Client: The target is a glutaredoxin domain-containing protein from Hanseniaspora.

Target sequence: MAITLEAARKEVTQILKNHKFVQLSASWCPDCVYTKNIFQKHGVYDKFYFFEIGNYNRGTKDFDNYYLAFQEAAKKKNLPLIFADGKFIGTEHTIHDWENKGTLEKEFKNLGLL

Starting antibody Fv, numbered sequentially along each chain: VH: QVQLVQSGAEVKKPGSSVKVSCKASGGTLYLYGISWVRQAPGQGLEWMGSIIPFIGKINYAQKFQGRVTITADESTSTAYMELSSLRSEDTAVYYCARQKFFGFDHWGQGTLVTVSS VL: DIQMTQSPSSVSASVGDRVTITCRASQGTSDFLNWYQQKPGKAPKLLIYAADDLESGVPSRFSGSGSGTDFTLTISSLQPEDFATYYCQQAYTQVTFGQGTKVEIK

A model of the two together, with the target as the first chain:
């Protein structure tokens, strides 16, 4: 049975409550791989809960309903979506911006990742 | 900055094959998908297929299944599209494009393939 | 395959006009819908992704809206450089493009 949107919303709410740092992620998504590589490089990867939406096939209700639930929580349409303390903090563009400005470790410290 | 540079224009006879190359410079092909999109003269865009080298996934549009082969050589950062059994209606500009989750953010300059008897 | 139908096929408009282009999918695409601009002799350029998100470097006069099956690209005040053909594209299941809409500036 495919998950309902209501059940996906409840699950996403619980995930965001139970984990300080969350990324909506897929293993086939290059932008998700980029952010994971940055997290590994800076020693913060293990602090994240990664919700692997790639476990569900695109075009199915399971995929759609988990994606919609995370999209609602972020108020943003993207993959990845990055959360801290239950709040949306950015996408891969955010991480790129910090890397380009040389402010990655400052921002990770501000978030409590470092 | 990523640039996609394609091989030059080709003139082919019906029944033959063409292989178009797409080289990425200033970045990597490995993590990003490459799609092939064609455009016949005065016509719209038509997706042919894609490859994601990192996971080895290849997808072909139904229309081209059996005639198109898409490959990548990661050591040279080059993707290839080969179209066989060419017909006059295959005359088109062939583009490669880098695929992200939500679209094609970088495009090659295009390769004109003319199929004439 | 999801069929994408654009309308109108072409539009002739003056500088400063508001131009609206619609795209209809034969079945739902969620928000996996992109818009491209193509000028003669050039490769397409991504304008809008995920139905309504503006690609970096694209002027704010371009906007997208819609979800599911019905999508709209709007140019709020047409400029001379906006003479081009516009394509919608779904990526929900594989990839398909609309047939294009040519915007001509009088």
């Amino acid at each position: 049975m495919a998950i309902t949107l209501e059940a996906a919303r409840k699950e996403v709410t619980q995930i965001l409550k139970n984990h300080k740092f969350v990324q909506l992620s897929a293993s086939w998504c290059p932008d998700c791989v980029y952010t994971k590589n940055i997290f590994q490089k800076h020693g913060v990867y293990d602090k994240f809960y990664f919700f692997e939406i790639g476990n569900y096939n695109r075009g199915t209700k399971d995929f759609d309903n988990y994606y919609l639930a995370f999209q609602e929580a972020a108020k943003k349409k993207n993959l990845p979506l990055i959360f801290a303390d239950g709040k949306f903090i950015g996408t891969e563009h955010t991480i790129h911006d910090w890397e380009n400005k040389g402010t990655l470790e400052k921002e990770f410290k501000n978030l409590g990742l470092l | 900055q990523v640039q996609l540079v394609q091989s030059g224009a080709e003139v082919k006879k019906p029944g033959s094959s063409v292989k178009v190359s797409c080289k990425a410079s200033g970045g990597t092909l490995y993590l990003y998908g490459i799609s092939w999109v064609r455009q016949a003269p005065g016509q719209g865009l038509e997706w042919m297929g894609s490859i994601i080298p990192f996971i080895g996934k290849i997808n072909y549009a139904q229309k081209f299944q059996g005639r198109v082969t898409i490959t990548a050589d990661e050591s040279t950062s080059t993707a290839y599209m080969e179209l066989s059994s060419l017909r006059s209606e295959d005359t088109a500009v062939y583009y490669c494009a880098r695929q992200k989750f939500f679209g094609f953010d970088h495009w090659g300059q295009g390769t004109l393939v003319t199929v004439s008897s | 395959d999801i069929q994408m139908t654009q309308s109108p096929s072409s539009v002739s408009a003056s500088v400063g006009d508001r131009v609206t282009i619609t795209c209809r999918a034969s079945q739902g695409t969620s928000d996996f819908l992109n818009w491209y601009q193509q000028k003669p002799g050039k490769a397409p350029k991504l304008l809008i992704y995920a139905a309504d998100d503006l690609e970096s470097g694209v002027p704010s006069r371009f906007s997208g809206s819609g979800s599911g099956t019905d999508f709209t690209l709007t140019i709020s005040s047409l400029q001379p450089e906006d003479f081009a053909t516009y394509y919608c594209q779904q990526a929900y299941t594989q990839v398909t493009f609309g047939q294009g809409t040519k915007v001509e500036i009088k």

Consultant: All structures and binding changes here are computed predictions, not measurements.

Client: The first mutant is VH Y32->M, in CDR-H1, where the tyrosine rests against target P30. Does it do anything to binding at all?

Consultant: Yes, it greatly strengthens predicted binding and becomes the template, the design on which later replacements are made. Methionine only grazes P30, but VH L31, I52 and F54 gain contacts with target Y34, P30 and C29, respectively, while VH F102 leaves target N78. A flexible chain in place of a rigid ring may let the neighboring loops settle closer.

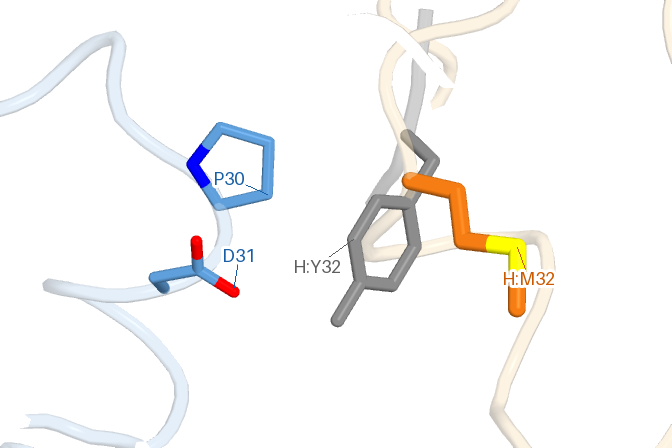
VH Y32->M near target P30 and D31, with the old side chain gray, the new one orange and target residues blue. In every panel, a dashed line is a polar contact in that particular model; the description keeps to bonds found in a majority of the models.

Client: Next is VH P53->T, at a CDR-H2 proline with no steady target contact. Is it correct to say that it outperforms the template?

Consultant: No, it is predicted to underperform, so proline stays. Threonine makes no steady contact either, and neighboring VH F54 loses its packing on target W28, C29 and P30. Proline's constrained backbone probably helps position that phenylalanine.

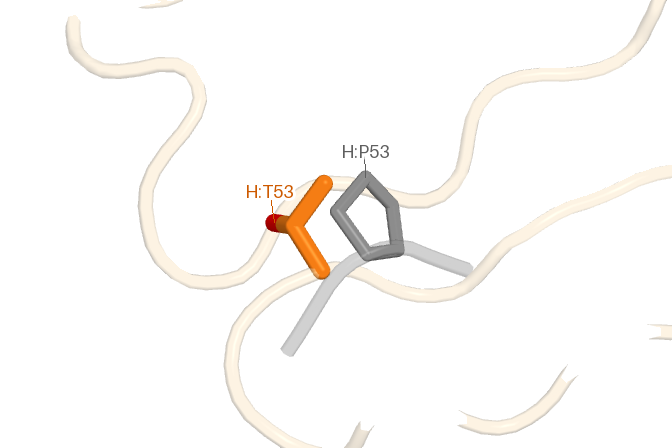
VH P53->T, with no target residue close enough to draw.

Client: VH F102, in CDR-H3, lies against target Y67 and K77. Would you keep VH F102->L or drop it?

Consultant: Either way, predicted binding hardly shifts, and the template stays as it is. Leucine holds on to K77 and gives up Y67, which VL F32 picks up. An aromatic ring seems dispensable here.

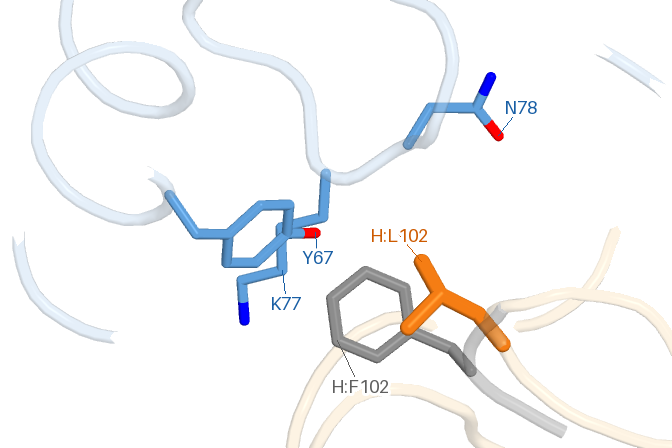
VH F102->L beside target Y67, K77 and N78.

Client: VL Y92, in CDR-L3, packs against target G59 and D64, hydrogen bonding to the G59 backbone and to D64. How does VL Y92->W bind compared with the template?

Consultant: More weakly, by prediction, so tyrosine stays. Tryptophan lies against target R58 and G59 but makes neither hydrogen bond. VL S30 gains one to target D64, and VL D31 loses its salt bridge to target K77. The larger ring probably cannot substitute for tyrosine's well-placed hydroxyl.

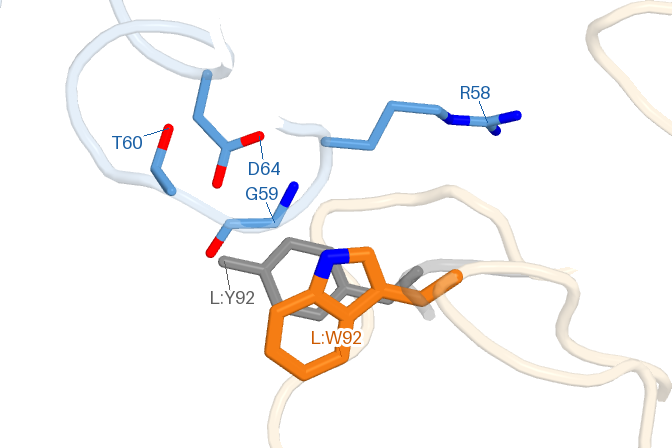
VL Y92->W among target R58, G59, T60 and D64.

Client: Now take VH Y30->S, F102->L and F104->I with VL S30->K. VH Y30 and F104 have no steady target contact, VH F102 meets target Y67 and K77, and VL S30 brushes target D64. This combination would impair recognition. True?

Consultant: Not true. Recognition is predicted to improve, and all four replacements enter the template. VL K30 packs against D64, while VH S30 and I104 make no steady contact. VH L102 keeps K77, and VL F32 again takes up Y67. VH I52 gains target W28, and VH F54 loses target C29. Lysine beside an acid is plausibly helpful, but no single replacement can be credited, and VH F102->L was neutral alone.

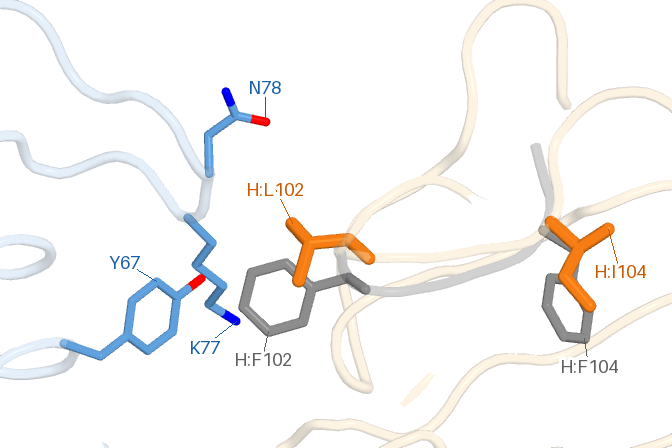
VH F102->L and F104->I, shown with target Y67, K77 and N78.

Client: Another mutant joins VH I52->S and F101->L with VL D31->Q and D53->Q. VH I52 touches target W28, and VH F101 nestles among target W28, R58, F63, Y67 and L79. VL D31 forms a salt bridge with target K77, which VL D53 only skims. Does this set change binding?

Consultant: Yes, it sharply weakens predicted binding, and none of it is kept. VH S52 loses W28, and VH L101 loses W28 and F63. VL Q31 trades the salt bridge for packing on Y67 and a hydrogen bond to target Q71, while VL Q53 leans on K77. New polar links, including a salt bridge from VL K30 to target D64, do not compensate. Lost packing around W28 is a plausible cause, though the effects cannot be separated.

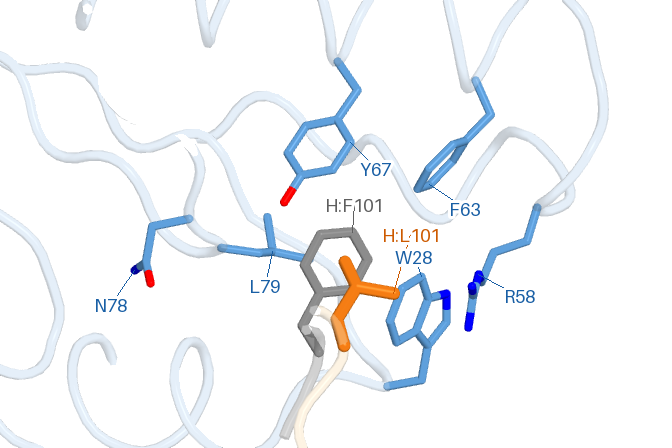
VH F101->L among target W28, R58, F63, Y67, N78 and L79.

Client: VL A51, in CDR-L2, has no steady contact with the target. Is it fair to say that VL A51->V outperforms the template?

Consultant: No, predicted performance is on par, and alanine stays. Valine makes no steady contact either. VH F101 gains target N78, and VL D31 loses its salt bridge to target K77, which suggests that this particular bridge is not essential.

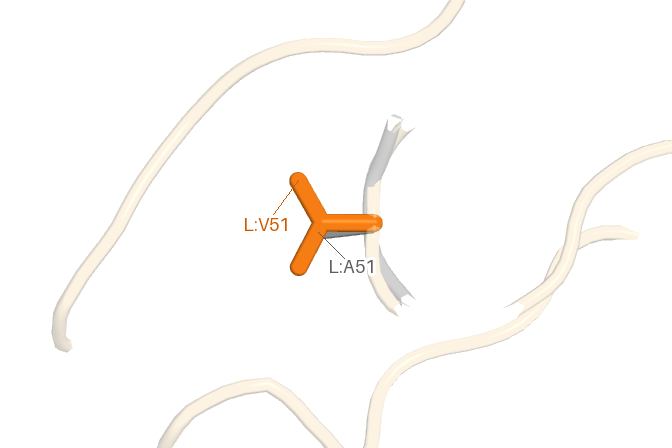
VL A51->V, with no target residue within drawing range.

Client: What about VH F101->V alone, replacing the CDR-H3 ring that sits among target W28, R58, F63, Y67 and L79? Keep it or drop it?

Consultant: Drop it, as predicted binding suffers badly. The mutant has no reliable docked arrangement, so its contacts cannot be described. Valine is probably too short to fill this largely aromatic pocket, which fits the contacts lost by leucine earlier.

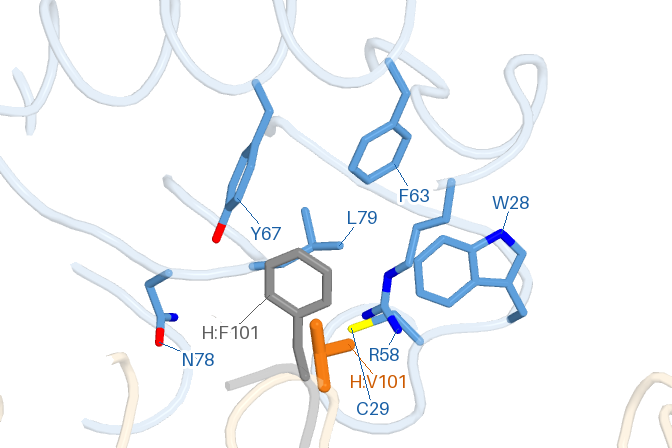
VH F101->V with target W28, C29, R58, F63, Y67, N78 and L79.

Client: VL D52, in CDR-L2, forms a salt bridge with target K77. Describe how VL D52->W binds compared with the template.

Consultant: It is predicted to bind far more weakly, so aspartate stays. Tryptophan lies against K77 but cannot pair with its charge. The missing acid is the likely cause, although the added bulk could contribute.

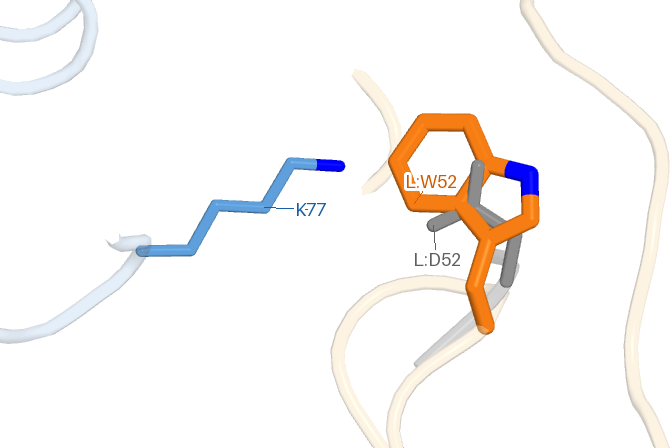
VL D52->W beside target K77.

Client: Next door, VL D53 only skims target K77. Would it be true to say that VL D53->V impairs recognition?

Consultant: Not true. Predicted recognition improves, and this mutant becomes the template. Valine also just skims K77, so the contacts do not explain the gain. Possibly an acid without a firm partner costs something to shield from water.

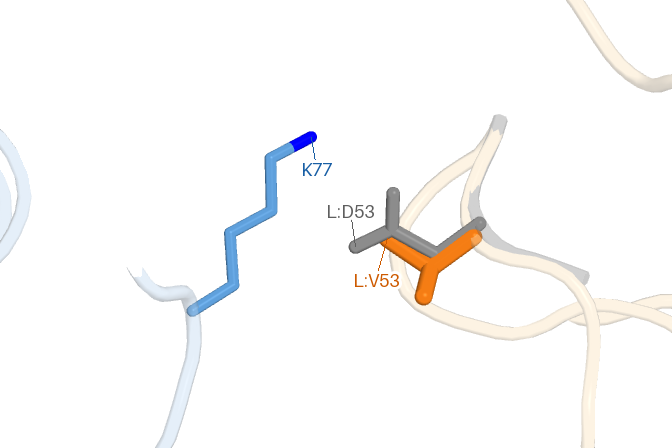
VL D53->V near target K77.

Client: Back in CDR-H1, VH M32 grazes target P30. Does VH M32->F do anything to binding?

Consultant: Yes, it weakens predicted binding, so methionine stays. Phenylalanine grazes P30 too, leaving no contact change to blame. Since both tyrosine and phenylalanine fare worse than methionine, the rigid ring seems a likelier problem than tyrosine's hydroxyl.

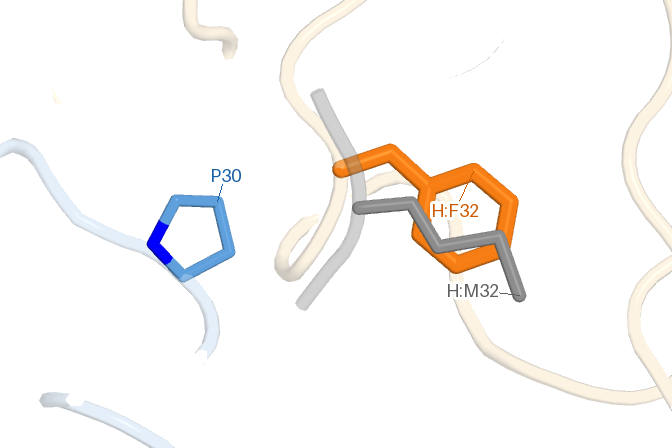
VH M32->F near target P30.

Client: VL T93, in CDR-L3, lightly touches target G59. Is it correct that VL T93->S outperforms the template?

Consultant: No, the two are predicted to perform alike, and threonine stays. Serine loses that light touch, while VH I52 gains target P30 and VH F54 gains target W28. Threonine's methyl group apparently contributes little.

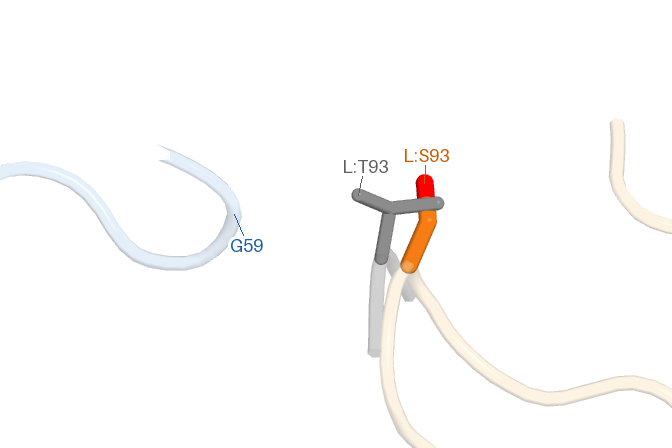
VL T93->S near target G59.

Client: Consider VH K100->T, F101->L and L102->F with VL K30->S. VH K100 forms salt bridges with target D31 and E92, and VH F101 fills the pocket by target W28. VH L102 touches target K77, and VL K30 touches target D64. Would you keep this mutant?

Consultant: Drop it. Predicted binding falls steeply, and no trustworthy pose emerges. The last two replacements restore starting residues, so suspicion falls mostly on removing the charge of VH K100 and the ring of VH F101, though neither is isolated here.

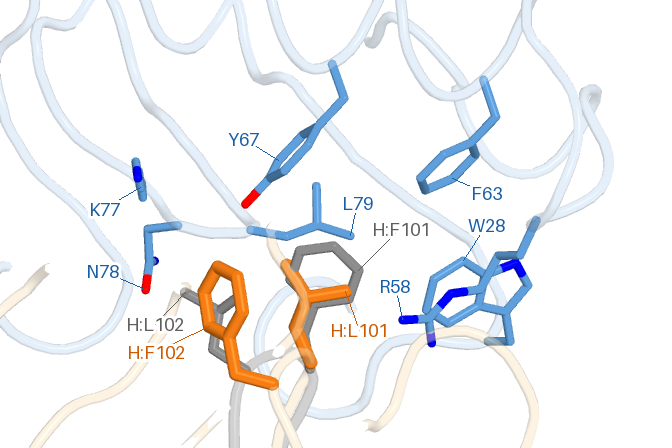
VH F101->L and L102->F with target W28, R58, F63, Y67, K77, N78 and L79.

Client: VH L29, in CDR-H1, makes no steady target contact. How does VH L29->I compare with the template?

Consultant: It is expected to bind about as the template does, and leucine stays. Isoleucine also lacks a steady contact, though VH F54 gains target W28. The two similar hydrophobic side chains probably support the loop equally well.

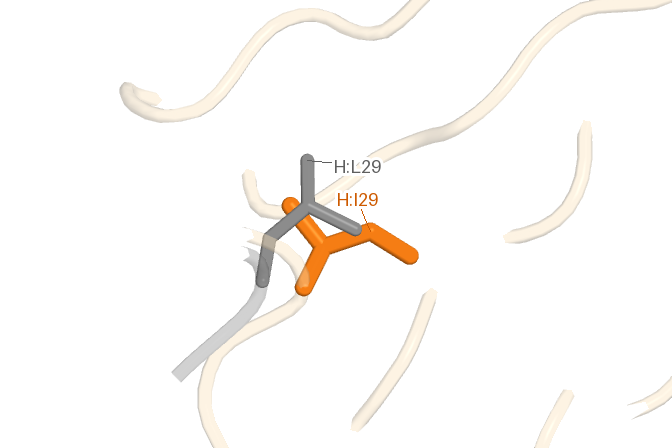
VH L29->I, with no target residue near enough to show.

Client: VL V95, in CDR-L3, has no steady target contact. VL V95->P would impair recognition. True?

Consultant: Not true. Predicted recognition holds steady, and valine stays. Proline makes no steady contact either, and the loop seems to tolerate its backbone constraint.

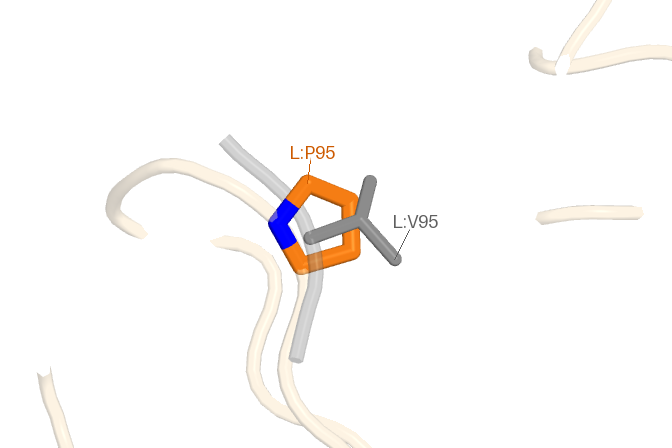
VL V95->P, with no target residue close enough to appear.

Client: Take VH L31->P and I55->S with VL D31->L and A50->K. VH L31 rests on target V33 and Y34, and VH I55 on target W28. VL D31 pairs with target K77, while VL A50 packs against it and makes a backbone hydrogen bond to it. Do these replacements affect binding?

Consultant: Yes, they greatly weaken predicted binding and are discarded. The mutant cannot be placed on the target with confidence. It plausibly loses hydrophobic packing, while removing an acid and adding a lysine beside K77 invites repulsion, but the blame cannot be divided.

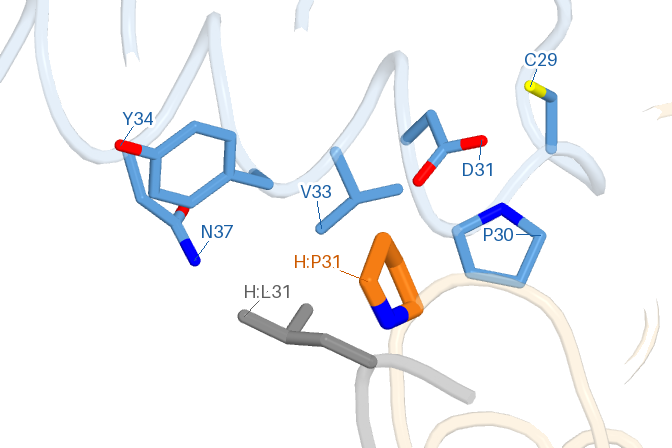
VH L31->P, laid onto the earlier design's pose, with target C29, P30, D31, V33, Y34 and N37.

Client: Which design comes out best overall?

Consultant: The template carrying VH Y30->S, Y32->M, F102->L and F104->I with VL S30->K and D53->V. It is predicted to bind far better than the starting antibody, with a confidently modelled interface.

Its sequence is: VH: QVQLVQSGAEVKKPGSSVKVSCKASGGTLSLMGISWVRQAPGQGLEWMGSIIPFIGKINYAQKFQGRVTITADESTSTAYMELSSLRSEDTAVYYCARQKFLGIDHWGQGTLVTVSS VL: DIQMTQSPSSVSASVGDRVTITCRASQGTKDFLNWYQQKPGKAPKLLIYAADVLESGVPSRFSGSGSGTDFTLTISSLQPEDFATYYCQQAYTQVTFGQGTKVEIK

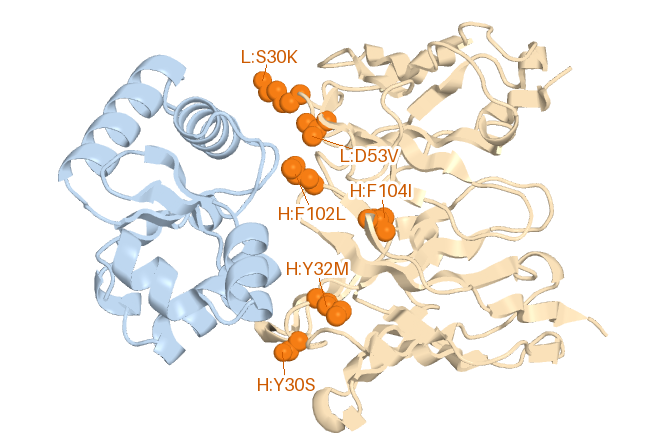
The final complex, with the target pale blue, the binder pale orange and side chains that differ from the start as orange spheres.

Client: So what does this target want from a binder?

Consultant: The predictions favor a large aromatic side chain at VH 101, filling the pocket of target W28, R58, F63, Y67 and L79. They favor an acid at VL 52 for target K77, and tyrosine at VL 92 for hydrogen bonds to target G59 and D64. Away from the main contacts, they prefer flexible methionine at VH 32, proline at VH 53 and valine over aspartate at VL 53.

Other features have support only from contacts and combined replacements. These include lysine at VH 100 for target D31 and E92, lysine at VL 30 by target D64, and small alanine at VL 50 against target K77. The same goes for hydrophobic VH L31, I52 and I55 over target W28, V33 and Y34.

The predictions argue against shrinking VH F101, putting an aromatic ring at VH 32, or trading the polar bonds of VL D52 and Y92 for tryptophan's bulk.